Side-chain chemistry of a minibinder against a Leptospirillum ABC transporter protein

How does a binder cover exposed hydrophobic side chains when charged groups sit right beside them? Burying a leucine is usually rewarding, while taking water away from a glutamate or an arginine has a price. Our site, on the ATP-binding protein of an ABC transporter from Leptospirillum, has both kinds of residue. All the structures and outcomes here are computed predictions, and experiments might tell a different story.

The target sequence is: MEGDPDSHPGMSRIVGLLKVLDQNGGEEDLYQLGVDLHLELGEELQLVRAAESLGFVLTPGSAIILTKIGRDLIGADINGRKKLFRERILTLPLFQLVAKWLEGEKEGLPADEVRQRIAEAFPGEDPHMSFLLLVNWGRYSELFGYRADREEIYLDRGD

The starting minibinder, 90 residues long, is: SSQLERKMYEILDDIERWLARRPDIDTEFSPRARELKAELEEKVRRAREYLAAGSAPENIRAANRFVVQAYLVSSRLQALVGAEERAARQ

The predicted pose of the binder on its target:
């Protein structure tokens, strides 16, 4: 059971992990990282997995190592972080595919239709949780917007 | 045992349950998937060995590191299996 609002770590928590790692010299033992962040094991795992999937860390053996991209993220101002985060989430198949669907949809797509398409494309994944991730990371990075009153996700034009 | 040890056992149990449902990885997936499965099994084995060795801090630290590694390898394996399944449906 993973809490819905934090089932996927937000960018601020990822940045926090990277800052602690940087303060410790950019490389740390995986056990010690959890101690330093005061995290329960489950929370640490979700955070490390997210950071690794986005290319901000490597996890060889028993270590976690901050990458150049991770250092670039923590060194950027808020707009730079949004841009870099947007670039990184677009390396993920879920975000690539949904962005492609939305390119041809000037008004966006209903959340229910997107969840159905996710279920078909990624049958081993929970489409409800995947949709929450799309909204959370997509809105922060300004890749996607979400109209809560109409339950529609759309491609953010960046204006 | 401690709450940390219980959580480690839960994670290892979940990984092993998933693996038990996927015997097809050995025969129907790429050599890379089989390599990840072997690595995963080794990390789980090492974690359980350290947990069985007792509650000394060194054993707990070692077990924790192997549990985290097992979780990450499991995530990579599940993603790879999903990608290969999607490719096969085309």
């Amino acid at each position: 059971m993973e809490g819905d609002p934090d089932s996927h770590p937000g960018m601020s928590r990822i940045v926090g992990l990277l800052k602690v790692l940087d303060q410790n010299g950019g490389e740390e033992d995986l056990y010690q990282l959890g101690v330093d962040l005061h995290l329960e094991l489950g929370e640490e795992l979700q955070l490390v997995r997210a950071a690794e999937s986005l290319g901000f860390v490597l996890t060889p053996g028993s270590a976690i190592i901050l990458t150049k991209i991770g250092r670039d993220l923590i060194g950027a101002d808020i707009n730079g972080r949004k841009k870099l985060f947007r670039e990184r989430i677009l390396t993920l198949p879920l975000f690539q595919l949904v962005a492609k669907w939305l390119e041809g949809e000037k008004e966006g797509l209903p959340a229910d239709e997107v969840r159905q398409r996710i279920a078909e494309a990624f049958p081993g994944e929970d489409p409800h949780m995947s949709f929450l991730l799309l909204v959370n990371w997509g809105r922060y990075s300004e890749l996607f917007g979400y109209r809560a009153d109409r339950e529609e996700i759309y491609l953010d034009r960046g204006d | 045992s401690s709450q940390l040890e219980r959580k480690m056992y839960e994670i290892l149990d979940d990984i092993e349950r998933w693996l038990a449902r996927r015997p097809d990885i050995d025969t129907e997936f790429s050599p890379r998937a089989r390599e990840l499965k072997a690595e995963l099994e080794e990390k789980v084995r090492r974690a359980r060995e350290y947990l069985a060795a007792g509650s000394a801090p060194e054993n707990i630290r070692a077990a924790n590191r192997f549990v985290v590694q097992a979780y990450l390898v499991s995530s990579r394996l599940q993603a790879l299996v999903g990608a290969e399944e999607r490719a096969a449906r085309q």

The binder makes most of its contacts through helix 4, which lies across the target's L30, L45 and V48 and forms salt bridges to its D29 and E52. Helix 1 covers the target's L41. Every mutation is in the binder, and each mutant is compared with the parent sequence, meaning the best design so far.

We begin on helix 4 with R61W and R65M. In the parent sequence, R61 rests against the target's Y31 and R65 pairs with its D29. The calculation strongly disfavors this mutant and finds no reliable placement for it. Losing the salt bridge may matter, but so may the bulky tryptophan.

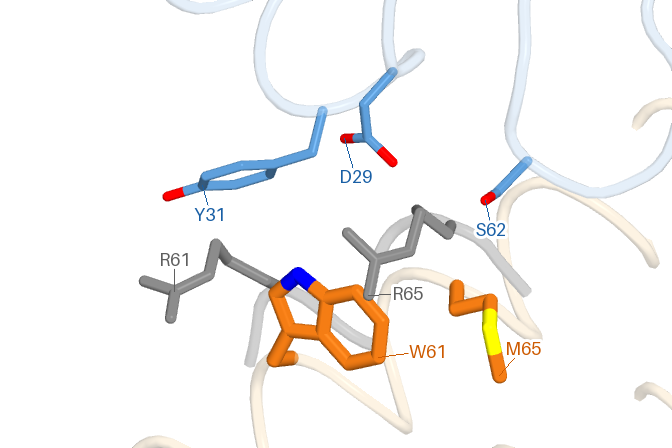
R61W and R65M near target D29, Y31 and S62, with old side chains in gray, new ones in orange and target residues in blue. In every panel, a dashed line is a polar contact in that particular model; the text goes by what most predictions agree on, which may be fewer bonds.

Next come N64M and R86I, on the same helix, where the asparagine touches target Y31 and the arginine touches target F122. This pair is also heavily disfavored. Both contacts survive, with the methionine adding target L41 and the isoleucine target P93, although binder K7 leaves L41. These contacts do not explain so large a drop.

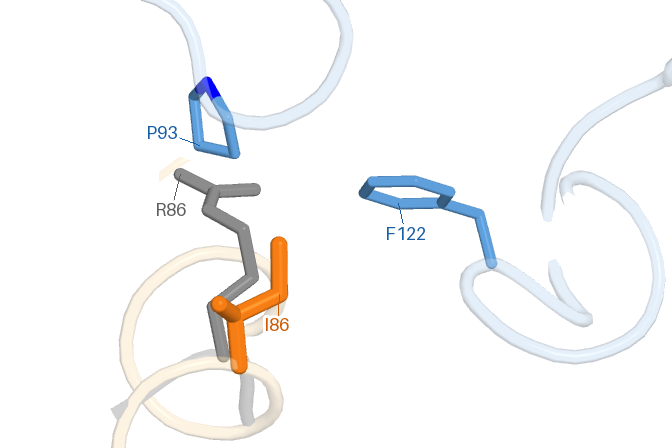
R86I beside target P93 and F122, with the old binder overlaid on the new pose.

R86Y changes only the arginine that lies against target F122. The calculation has no real preference. Tyrosine keeps that contact and reaches target L97 and A121, so its ring seems an adequate substitute for arginine's flat guanidinium group. We keep R86.

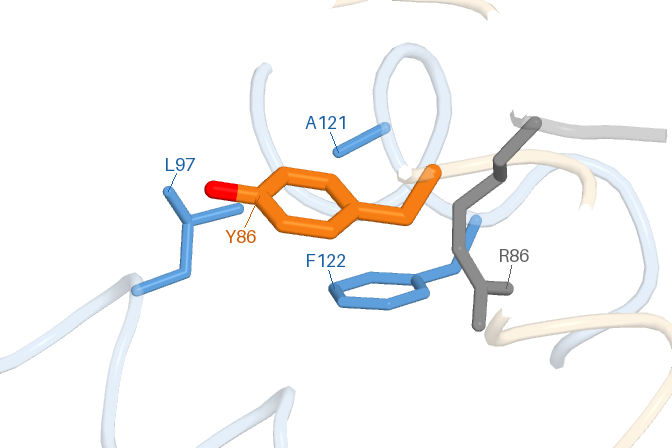
R86Y with target L97, A121 and F122.

Y71F removes the hydroxyl from a helix 4 tyrosine that sits against target L45 and R49 and hydrogen-bonds to the latter. This mutant is favored by the calculation. The ring keeps both neighbors without the hydrogen bond, which suggests that packing is its main contribution. F71 enters the parent sequence.

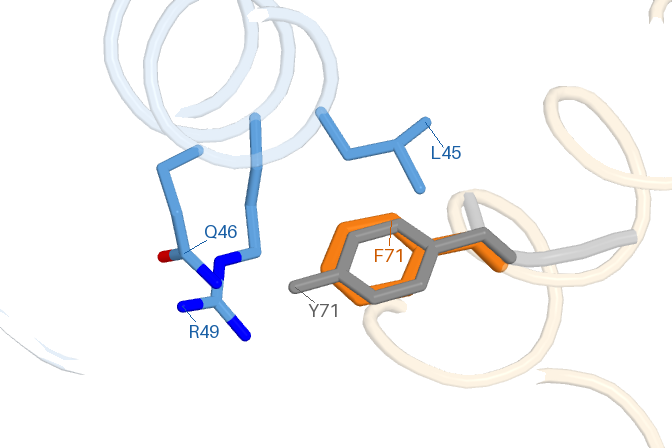
Y71F with target L45, Q46 and R49.

R86K puts a different positive side chain in place of the arginine touching target F122. It is strongly disfavored. Lysine loses that contact and only grazes target A121, so charge alone is apparently not enough here.

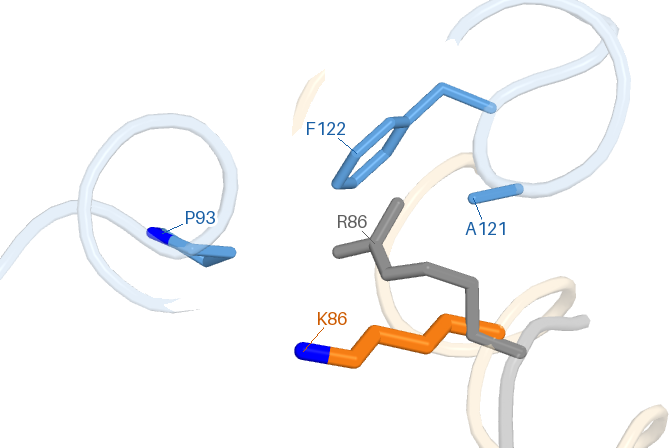
R86K with target P93, A121 and F122.

Now consider V68F with L72Y, in the middle of helix 4. The valine meets target L30 and L45, and the leucine meets target V48, R49 and T59. The calculation disfavors the pair by a wide margin, and no dependable bound arrangement emerges. Two added rings may be more than this closely fitted region can hold.

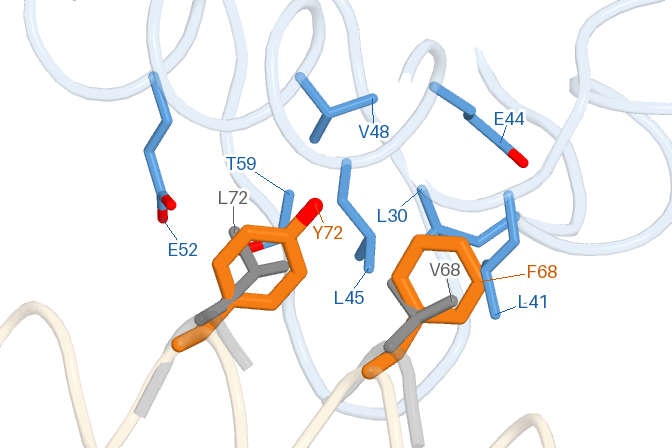
V68F and L72Y among target L30, L45, V48 and T59.

R65N and F71L replace the arginine that bridges to target D29 and touches S62, along with the ring lying on target L45 and R49. The mutant is sharply disfavored, and its position on the target is uncertain. Asparagine cannot make the salt bridge and leucine offers less surface, so either could be responsible.

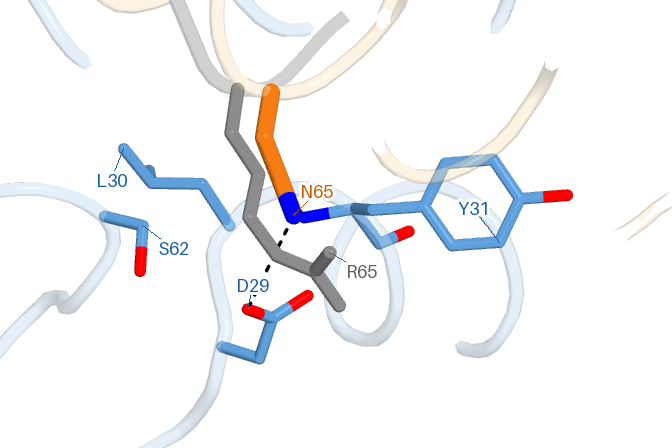
R65N with target D29, L30, Y31 and S62.

L72Y on its own changes the leucine next to target V48, R49 and T59. Even alone, it is strongly disfavored. The tyrosine keeps those neighbors, adds target L30 and L45, and hydrogen-bonds to the L45 backbone. Crowding or the cost of burying a hydroxyl may outweigh these gains, since extra contacts need not mean stronger predicted binding.

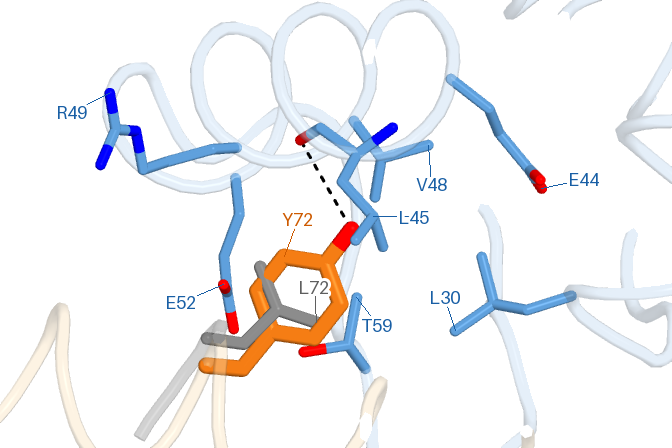
L72Y among target L30, L45, V48, R49 and T59.

With R86H, we return to the arginine against target F122. The calculation disfavors histidine, though less severely than lysine. The ring touches target L97 instead; elsewhere, binder R76 gains a hydrogen bond to the backbone of target T59, and binder L72 loses target R49. Giving up F122, which tyrosine retains, is a plausible cause.

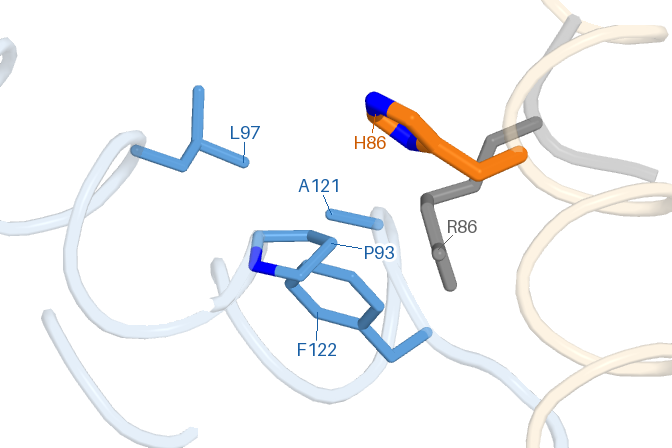
R86H with target P93, L97, A121 and F122.

L72P puts proline where leucine meets target V48, R49 and T59. This is heavily disfavored, with no trustworthy model of the complex. Proline lacks the backbone hydrogen that a helix uses and has little of leucine's reach, so it probably disturbs both helix and packing.

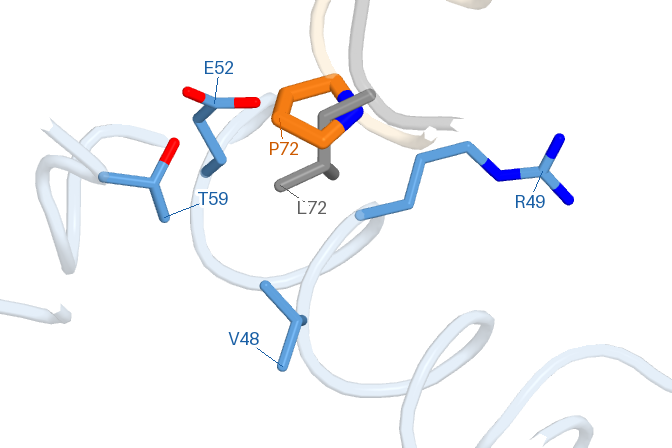
L72P overlaid on the earlier design's pose, near target V48, R49, E52 and T59.

On helix 1 we have Q3K and I11V. The glutamine has no consistent partner, while the isoleucine leans on target L41. The calculation favors this pair. Lysine likewise makes no lasting contact, and valine now meets target L45 instead. The smaller side chain may fit more comfortably, but we cannot separate that from the added charge. Both mutations carry forward.

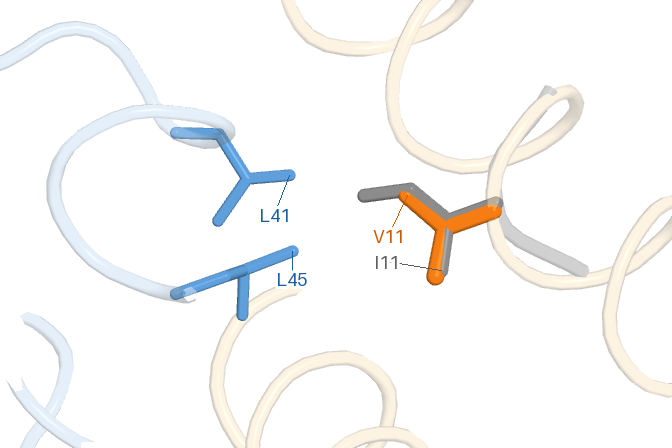
I11V with target L41 and L45.

N64E introduces a negative charge at the asparagine beside target Y31. It is strongly disfavored. Glutamate touches target Y31 and L41 but comes close to target E44, and binder R65 loses its packing against target D29 and S62. Repulsion between the two glutamates is a likely reason.

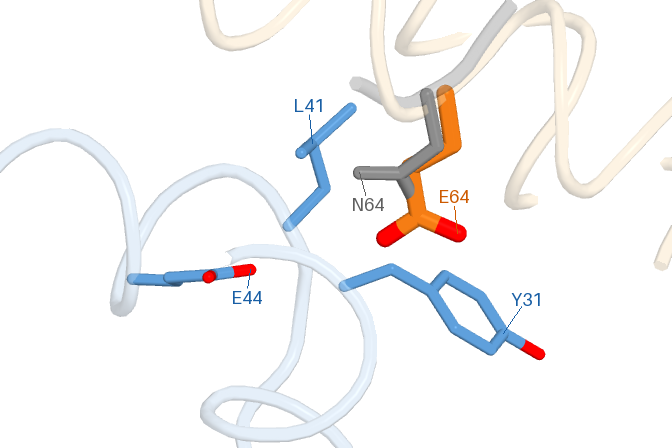
N64E with target Y31, L41 and E44.

R65P and L72F come together. The arginine now contacts target Y31 and S62 as well as pairing with D29, and the leucine still meets target V48, R49 and T59. By a large margin, the calculation disfavors them. Proline merely brushes target S62, phenylalanine adds target L45, and binder R89 loses a hydrogen bond to the backbone of target A121. The missing salt bridge, helix strain and crowding could all contribute.

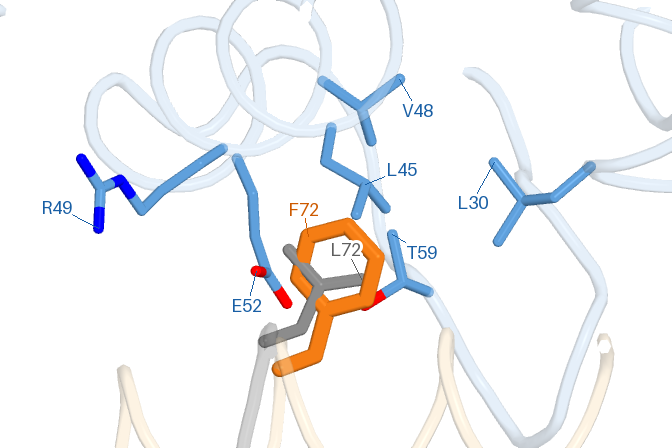
L72F among target L45, V48, R49 and T59.

N64Y places an aromatic ring where the asparagine touches target Y31. This mutation is favored. Tyrosine spreads across target L30, Y31, L41 and E44 and hydrogen-bonds to E44, while binder V67 gains contact with L41 and binder K7 loses it. The ring probably covers hydrophobic surface while its hydroxyl satisfies the carboxylate that glutamate would repel. Y64 joins the parent sequence.

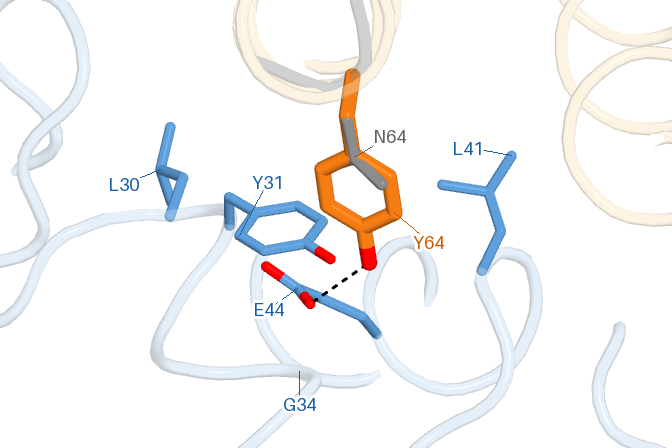
N64Y with target L30, Y31, L41 and E44.

V67I adds a carbon to the helix 4 valine resting on target L41. The calculation is essentially indifferent. Isoleucine only skims target L41 and L45, and binder K7 regains L41, perhaps an even trade. The valine stays.

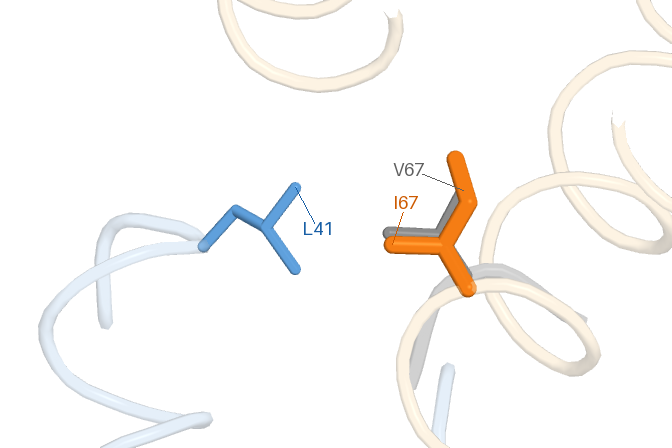
V67I beside target L41.

F71Y restores the hydroxyl to the ring against target L45 and R49. It is neither favored nor disfavored to any clear degree. Tyrosine keeps both contacts and this time hydrogen-bonds to target Q46. The earlier advantage of phenylalanine therefore seems to depend on the surrounding sequence, and F71 remains.

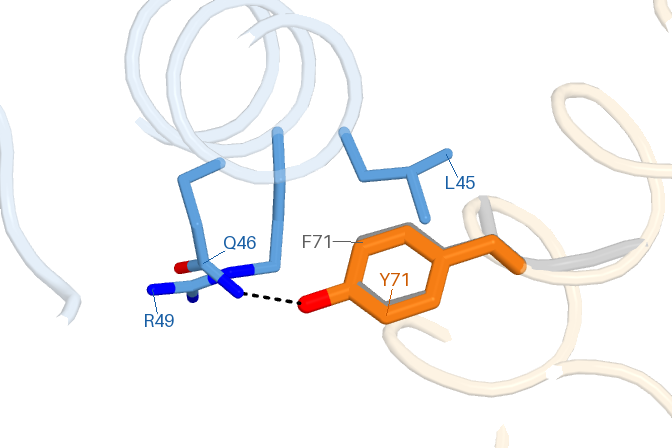
F71Y with target L45, Q46 and R49.

The best design in the series carries Q3K, I11V, N64Y and Y71F. The calculation strongly favors it over the start and predicts its interface with confidence.

Its sequence is: SSKLERKMYEVLDDIERWLARRPDIDTEFSPRARELKAELEEKVRRAREYLAAGSAPENIRAAYRFVVQAFLVSSRLQALVGAEERAARQ

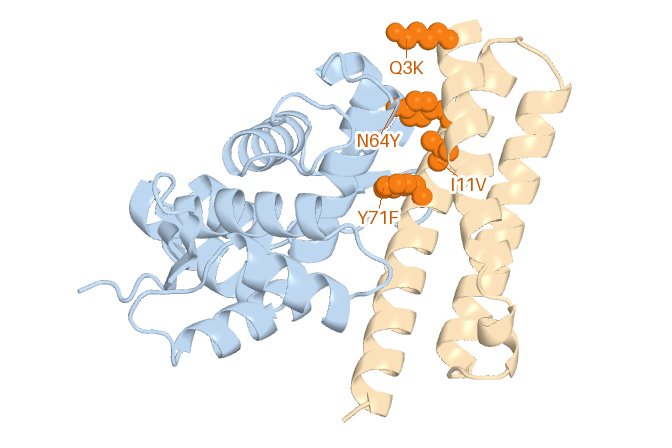
The whole final complex, with the target in pale blue, the binder in pale orange and side chains that differ from the start as orange spheres.

So what does this target want? The predictions favor a hydrophobic center on binder helix 4, with V68, an aromatic ring at 71 and L72 covering target L30, L45, V48 and R49. They favor tyrosine at binder position 64, where it can both pack and hydrogen-bond to target E44. On helix 1, V11 against target L45 is preferred, though tested only together with K3.

Around that center, the best design keeps binder R61 on target Y31, and binder R65 and R76 paired with target D29 and E52. At binder position 86, arginine or tyrosine serves to reach target F122. The predictions argue against a negative charge at 64, lysine or histidine at 86, and proline or tyrosine at 72. Replacing R65 also looks risky, as does phenylalanine at 68 or 72, although that evidence comes only from double mutants.